Engineer: The target is a terminase from a viral metagenome, possibly just one domain of it.

Target sequence: MALKRQVQATLPAKKDKDGKFLPNREKDQVALVTIVDGETAAEQIKLFGDEAVKSNAASNWDVTIQAAIRRGLSAGKTQAQIQEELKDAKMGVKMSGGRVDTLNAFLAGFASATPEDQAKMVAELKKKAAALAK

Starting binder: MSLEEKLELVREIRILINGLRYGERLIIRRVREAIREGESKEFIRAIIENYLELKEIFIEEIRFLTDKILNN

Predicted structure:
């Protein structure tokens, strides 16, 4: 089954080494694009084909594994140690984009906060939820 | 409500459920750290109770989204 969803990207402001903003980089810029997607991998295969879906998943998994390899190398581990640690790595479910990042940042902040601040955060969420129900 | 709009709400529910899993891991880790550091029982209880209240807010949102899907 096909669905439409939005993808957002932010292009941050950027300065050169002299502190001058690069052309067209004076402020953060945001844009959204609506694309067609599948709700499941099976629907994506129907829309785009098996090879398109498989190659994108493998590319993303490669990036994840490469990051793990670099962390091992940075920690001084040998090729054999890294191979052993990653021999049973399995592709996992990835969470979606920016909304997920915001939620995870909130949850991390909540977990690390004092109990007093946690209670304030809960109270504020309850207030917002009550306001939105109207 | 269109089928596409309903499926978007299902996606939102999935985000909330996965958020609860992540939050639970973090809170359990925090409680273990508090025990190791010798924090009071009142401190540890408050962390747990605050998370339970947060969890209830997420559950109520999930119920709201479910009702919206089923009744429209």

Analyst: All structures and binding outcomes here are computed predictions, not measurements.

Engineer: Are the binder mutations Leu26Gly and Phe58Lys likely to reinforce the interaction?

Analyst: No, they likely undermine it, so the starting binder remains the baseline. Leu26, in the binder's first helix, rests against target Ala108 and Ala111, whereas glycine only grazes Ala111. Phe58, in the second helix, meets target Leu103, whereas lysine just brushes Leu103 and Leu125. Binder Ile57 gains contact with Leu125, but losing two hydrophobic side chains probably outweighs that.

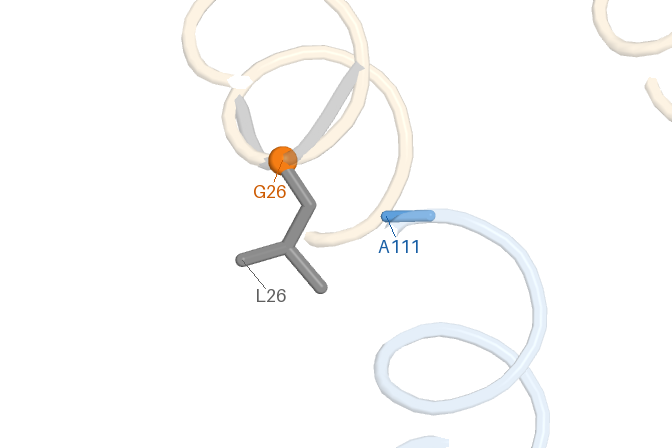
Leu26Gly beside target Ala111, with the old side chain gray, the new one orange and the target blue. Here and below, any dashes link polar atoms that lie close in one sampled model; some don't hold up in repeat predictions, and the text doesn't count them.

Engineer: Is a design with Ile47Val and Phe58Met an improvement or a regression?

Analyst: Neither; it is predicted to perform on par, and neither mutation is kept. Binder position 47 only skims target Pro115 and Gln118 either way. Methionine preserves the contact with target Leu103, suggesting that position 58 needs no aromatic ring.

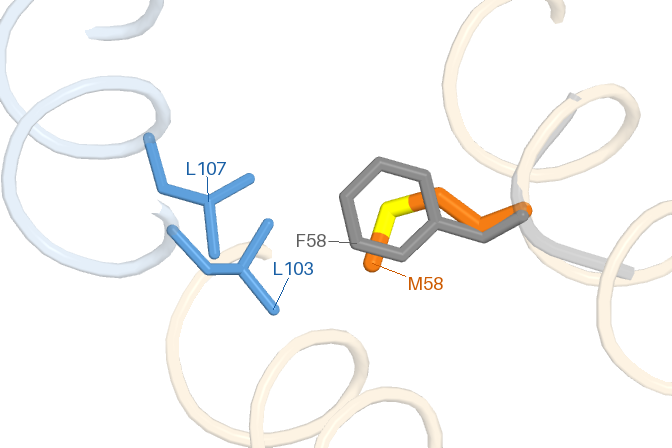
Phe58Met with target Leu103 and Leu107.

Engineer: Is weaker binding predicted with Ile47Val and Glu53Gln?

Analyst: No, comparable binding is predicted, and the baseline stays. Val47 again sits at the margin. In the binder's second helix, Glu53 forms a salt bridge with target Lys126, while glutamine hydrogen-bonds to it and leans on target Val122. A neutral polar partner apparently suffices.

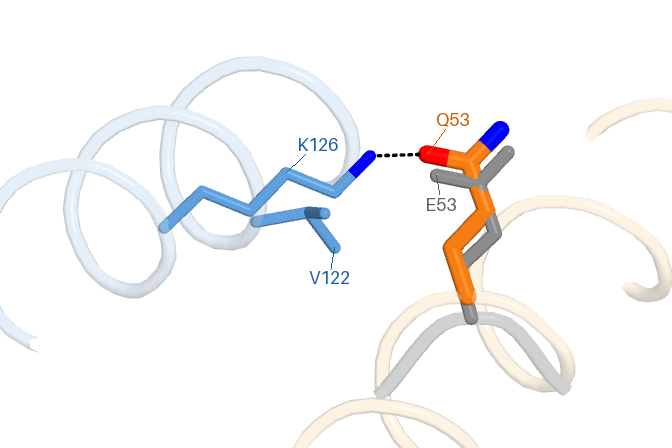
Glu53Gln with target Val122 and Lys126.

Engineer: How do Leu3Ile and Arg11Met affect recognition of the target?

Analyst: Predicted recognition is essentially the same, so both are dropped. These positions in the binder's first helix make no lasting contact with the target, before or after.

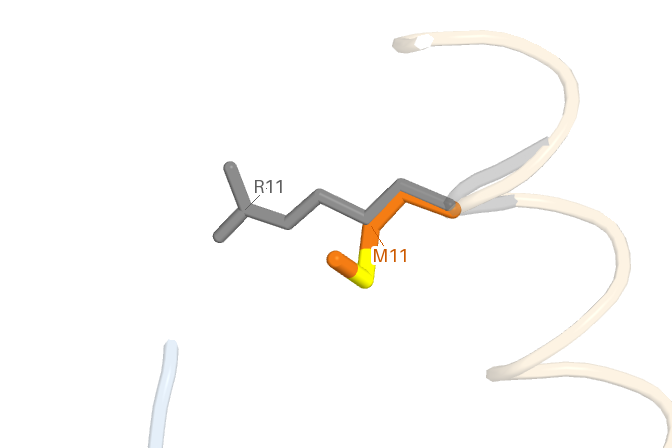
Arg11Met, with no target residue near enough to draw.

Engineer: Any binding benefit from Ile47Ala and Glu53Tyr?

Analyst: None; the pair is a predicted liability and is discarded. Binder Ala47 only brushes target Gln118. Tyr53 lies against target Val122 but loses the link to Lys126 that glutamate and glutamine both make. New contacts from binder Arg30 to target Ser112's backbone and binder Ile57 to target Leu125 don't compensate. The lost polar link may be responsible, though shrinking residue 47 could also matter.

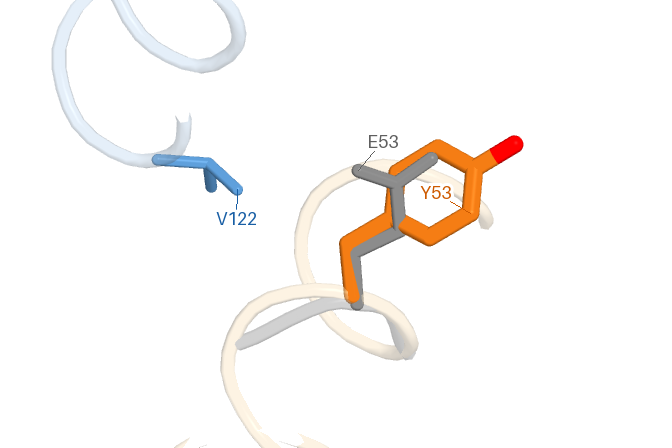
Glu53Tyr beside target Val122.

Engineer: Do Glu8Leu and Arg14Asn make predicted binding tighter or looser?

Analyst: Neither; the design is expected to bind about as well, and the baseline holds. Both positions are in the binder's first helix and don't consistently reach the target, so removing their charges seems to matter little.

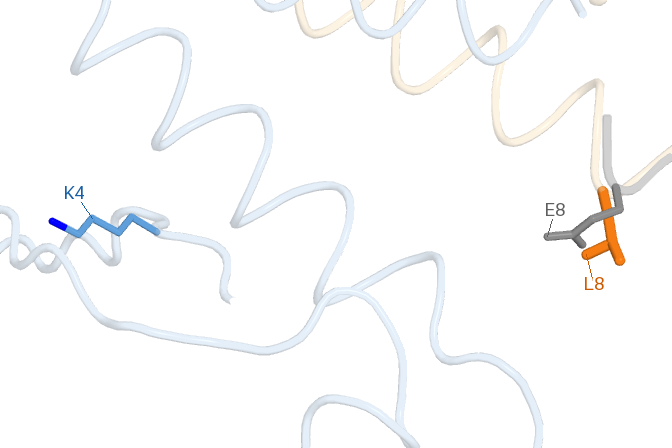
Glu8Leu near target Lys4.

Engineer: Are Leu7Glu and Ile57Leu likely to strengthen the interaction?

Analyst: No, they likely leave it as is, and aren't adopted. Binder position 7 stays clear of the target. In the second helix, Leu57 keeps isoleucine's contact with target Lys126 and adds Leu125, but that extra contact brings no evident gain.

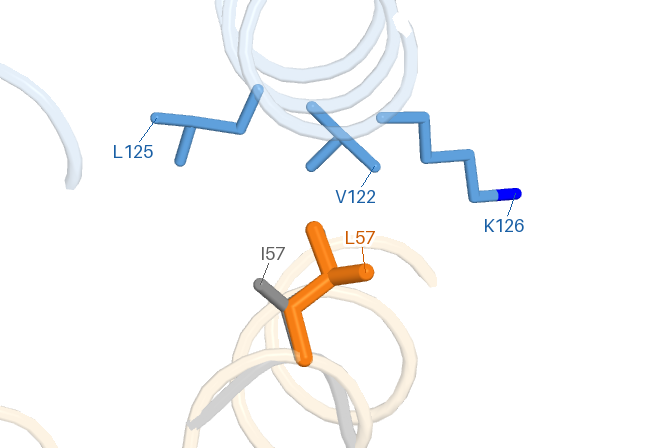
Ile57Leu with target Val122, Leu125 and Lys126.

Engineer: Do Arg21Gly and Phe43Tyr improve on the baseline or set it back?

Analyst: Predicted binding is on par, so the baseline is unchanged. Binder position 21 doesn't engage the target in either form. Early in the second helix, Tyr43 covers target Pro115 as phenylalanine does, a common pairing of aromatic ring and proline. Binder Arg30 stops resting against target Ser112, at no apparent cost.

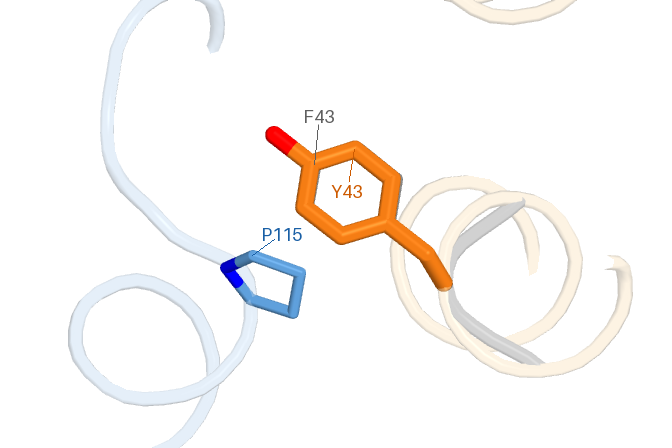
Phe43Tyr against target Pro115.

Engineer: Would you expect Glu12Leu with Phe58Met to bind less well?

Analyst: No, comparable binding is expected, and neither carries forward. Glu12, in the binder's first helix, forms a salt bridge with target Arg99. Leucine still touches that arginine but cannot pair with its charge, so the bridge looks dispensable. Met58 again takes over the contact with target Leu103.

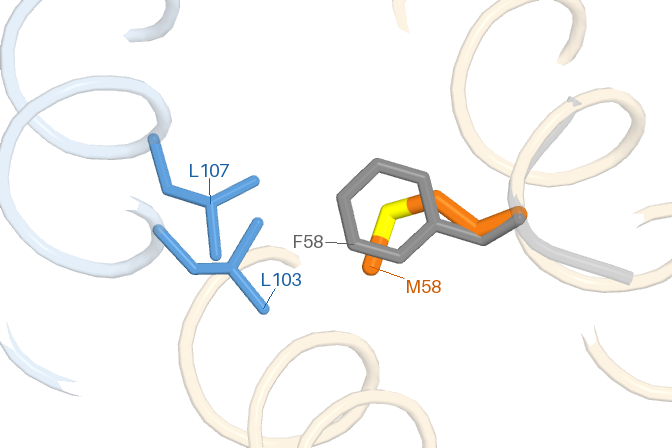
Phe58Met alongside target Leu103 and Leu107.

Engineer: What do Leu7Gln and Phe43Met do to recognition?

Analyst: It looks essentially the same in the predictions, so the baseline stands. Binder position 7 remains outside the interface, and binder Arg30 again loses its snug fit against target Ser112. Met43 still meets target Pro115, which seems to accept a flexible hydrophobic chain as readily as a ring.

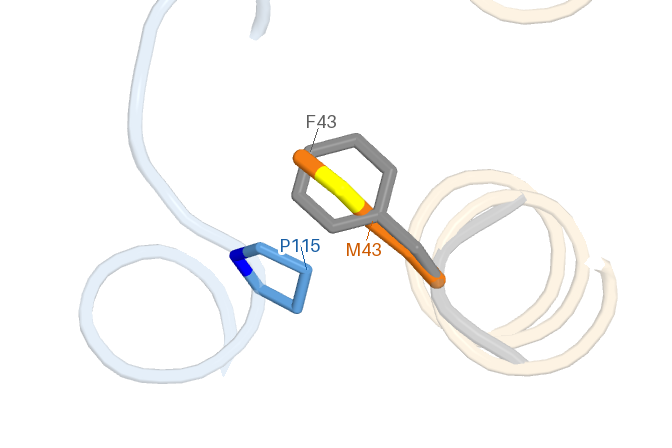
Phe43Met against target Pro115.

Engineer: Is there any benefit from Ile57Thr and Glu61Met?

Analyst: Yes, a predicted benefit, and this design becomes the baseline. In the binder's second helix, Thr57 touches target Leu125 as well as Lys126. Glu61 has no stable partner, whereas methionine reaches target Ala129. Binder Leu54 also gains target Val122 and Leu125, and binder Phe58 gains Leu125. Trading a charge for a nonpolar chain plausibly suits this hydrophobic stretch, though the two mutations' effects can't be separated.

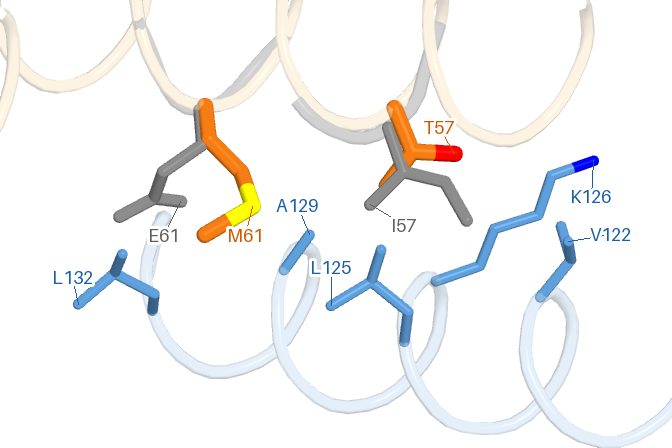
Ile57Thr and Glu61Met with target Val122, Leu125, Lys126, Ala129 and Leu132.

Engineer: With Glu4Tyr and Ile15Tyr, is predicted binding tighter or looser than the baseline's?

Analyst: It is modelled as about the same, so neither is kept. In the binder's first helix, Tyr4 reaches target Leu86 and Ala89, where glutamate has no regular contact. Tyr15 sits against target Val100 just as isoleucine does. The contacts don't explain why the added surface brings no gain.

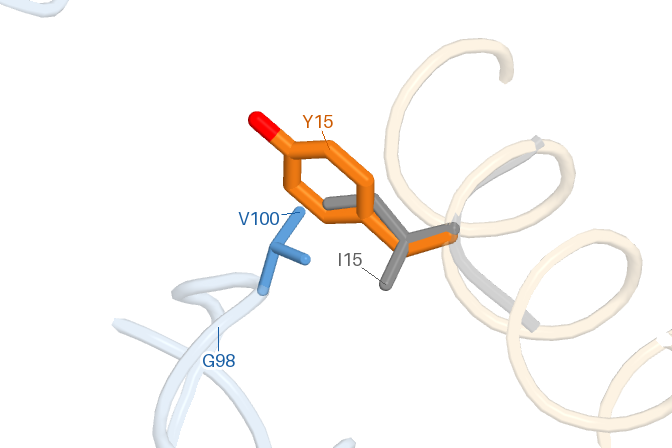
Ile15Tyr with target Gly98 and Val100.

Engineer: Are Gly23Leu and Phe58Met likely to reinforce binding?

Analyst: Yes, they are predicted to, and both join the baseline. Gly23, in the binder's first helix, hardly reaches target Leu107, while leucine nestles against Leu107 and Phe110. Met58 keeps target Leu103 and trades Leu125 for Leu107. Binder Met61 gains target Leu125 and Leu132, and binder Leu65 gains Leu132, although binder Tyr51 loses target Phe110. Leucine plausibly fills a hydrophobic gap. Phe58Met appears in neutral designs on an earlier baseline, but here it may contribute too.

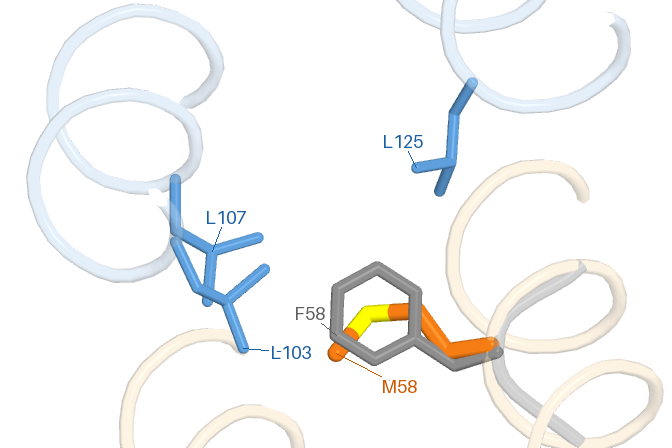
Phe58Met with target Leu103, Leu107 and Leu125.

Engineer: Is adding Tyr22Gln and Leu26Trp an improvement or a regression?

Analyst: Neither, by prediction, and the baseline stays. In the binder's first helix, Gln22 gives up tyrosine's contacts with target Asn104 and Leu107. Trp26 covers target Leu107, Ala108 and Ala111, as leucine does. Either both changes are tolerated, or the larger ring offsets the loss.

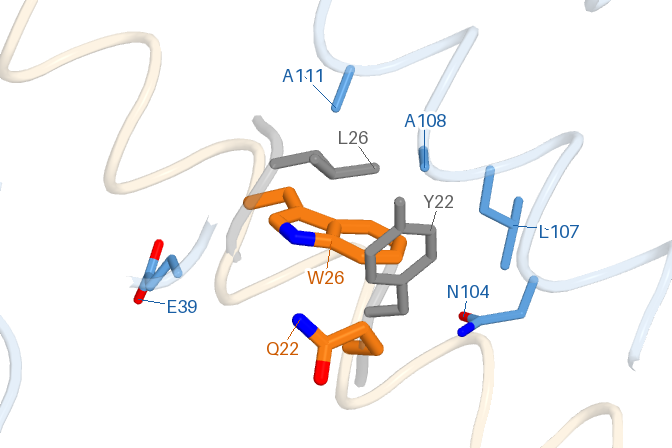
Leu26Trp and Tyr22Gln with target Glu39, Asn104, Leu107, Ala108 and Ala111.

Engineer: Is weaker binding expected from Arg30Trp and Phe43Met?

Analyst: Yes, weaker binding is predicted, so both are rejected. Binder Arg30 hydrogen-bonds to the backbone of target Ala111 and Ala113, where a target helix ends, and touches Ser112. Tryptophan merely grazes Ala111. Met43 retains target Pro115, binder Ile47 settles against Pro115 and Gln118, and binder Glu12 loses target Arg99. Since an earlier design tolerates Phe43Met, I suspect the lost backbone bonds: arginine is well suited to the exposed carbonyls at a helix end.

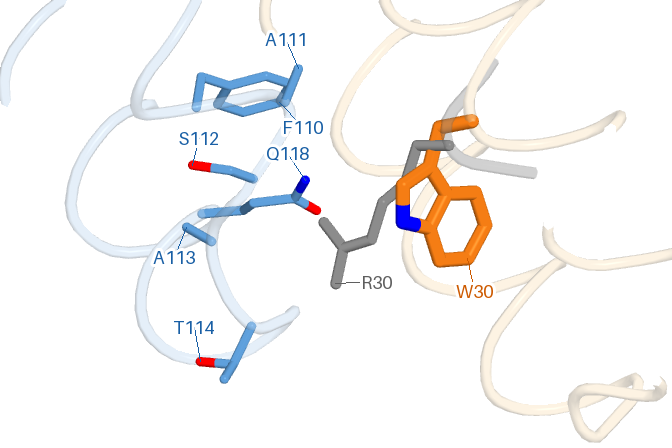
Arg30Trp with target Phe110, Ala111, Ser112, Ala113, Thr114 and Gln118.

Engineer: How is recognition affected by Ile17Lys and Phe64Leu?

Analyst: It is predicted to improve, and both enter the baseline. Binder position 17 is off the interface before and after. Late in the second helix, Leu64 keeps phenylalanine's contacts with target Leu132 and Ala133, and binder Lys68 now meets Leu132. The smaller side chain may let the helices settle together, but Lys17 could also help indirectly.

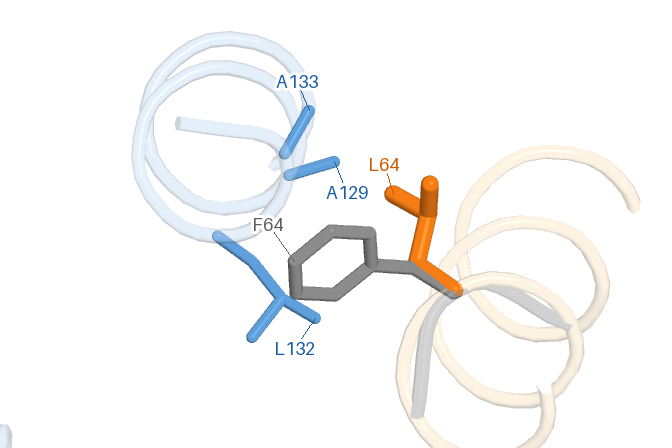
Phe64Leu with target Ala129, Leu132 and Ala133.

Engineer: Which design is best overall?

Analyst: That last one, carrying Ile17Lys, Gly23Leu, Ile57Thr, Phe58Met, Glu61Met and Phe64Leu. It is predicted to bind far better than the starting binder, with a confidently modelled interface.

Final binder: MSLEEKLELVREIRILKNGLRYLERLIIRRVREAIREGESKEFIRAIIENYLELKETMIEMIRLLTDKILNN

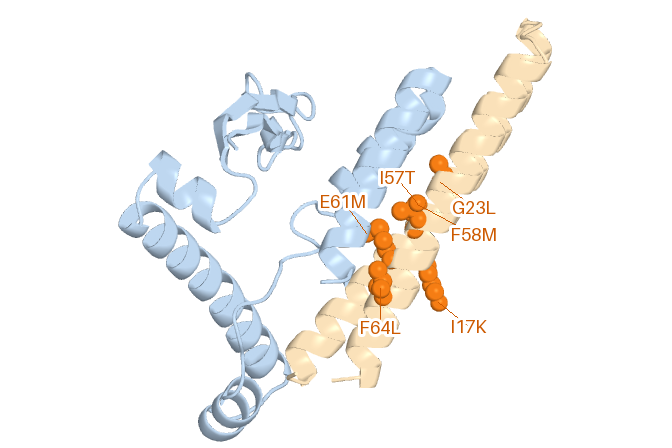
The final complex, with the target pale blue, the binder pale orange and side chains that differ from the start as orange spheres.

Engineer: So what does this target want from a binder?

Analyst: The predictions favor broad hydrophobic coverage of its C-terminal helices. Binder Leu23, Leu26, Ile27 and Met58 together cover target Leu107, Ala108, Phe110 and Ala111. Binder Leu54, Met61, Leu64 and Leu65, helped by the small Thr57, continue along target Val122, Leu125, Ala129, Leu132 and Ala133. Aliphatic chains serve well here, and binder position 43 accepts a ring or methionine against target Pro115.

They also favor a few polar anchors: binder Arg30 for the backbone of target Ala111 and Ala113, and glutamate or glutamine at binder position 53 for target Lys126. Binder Asn50, never varied, hydrogen-bonds to target Pro115's backbone and Gln118, and binder Lys68 to target Leu132's backbone.

Judging from paired mutations, avoid aromatic replacements at binder positions 30 and 53, and glycine at 26 together with lysine at 58. The changes tried at binder positions 3 to 15 offer little predicted gain.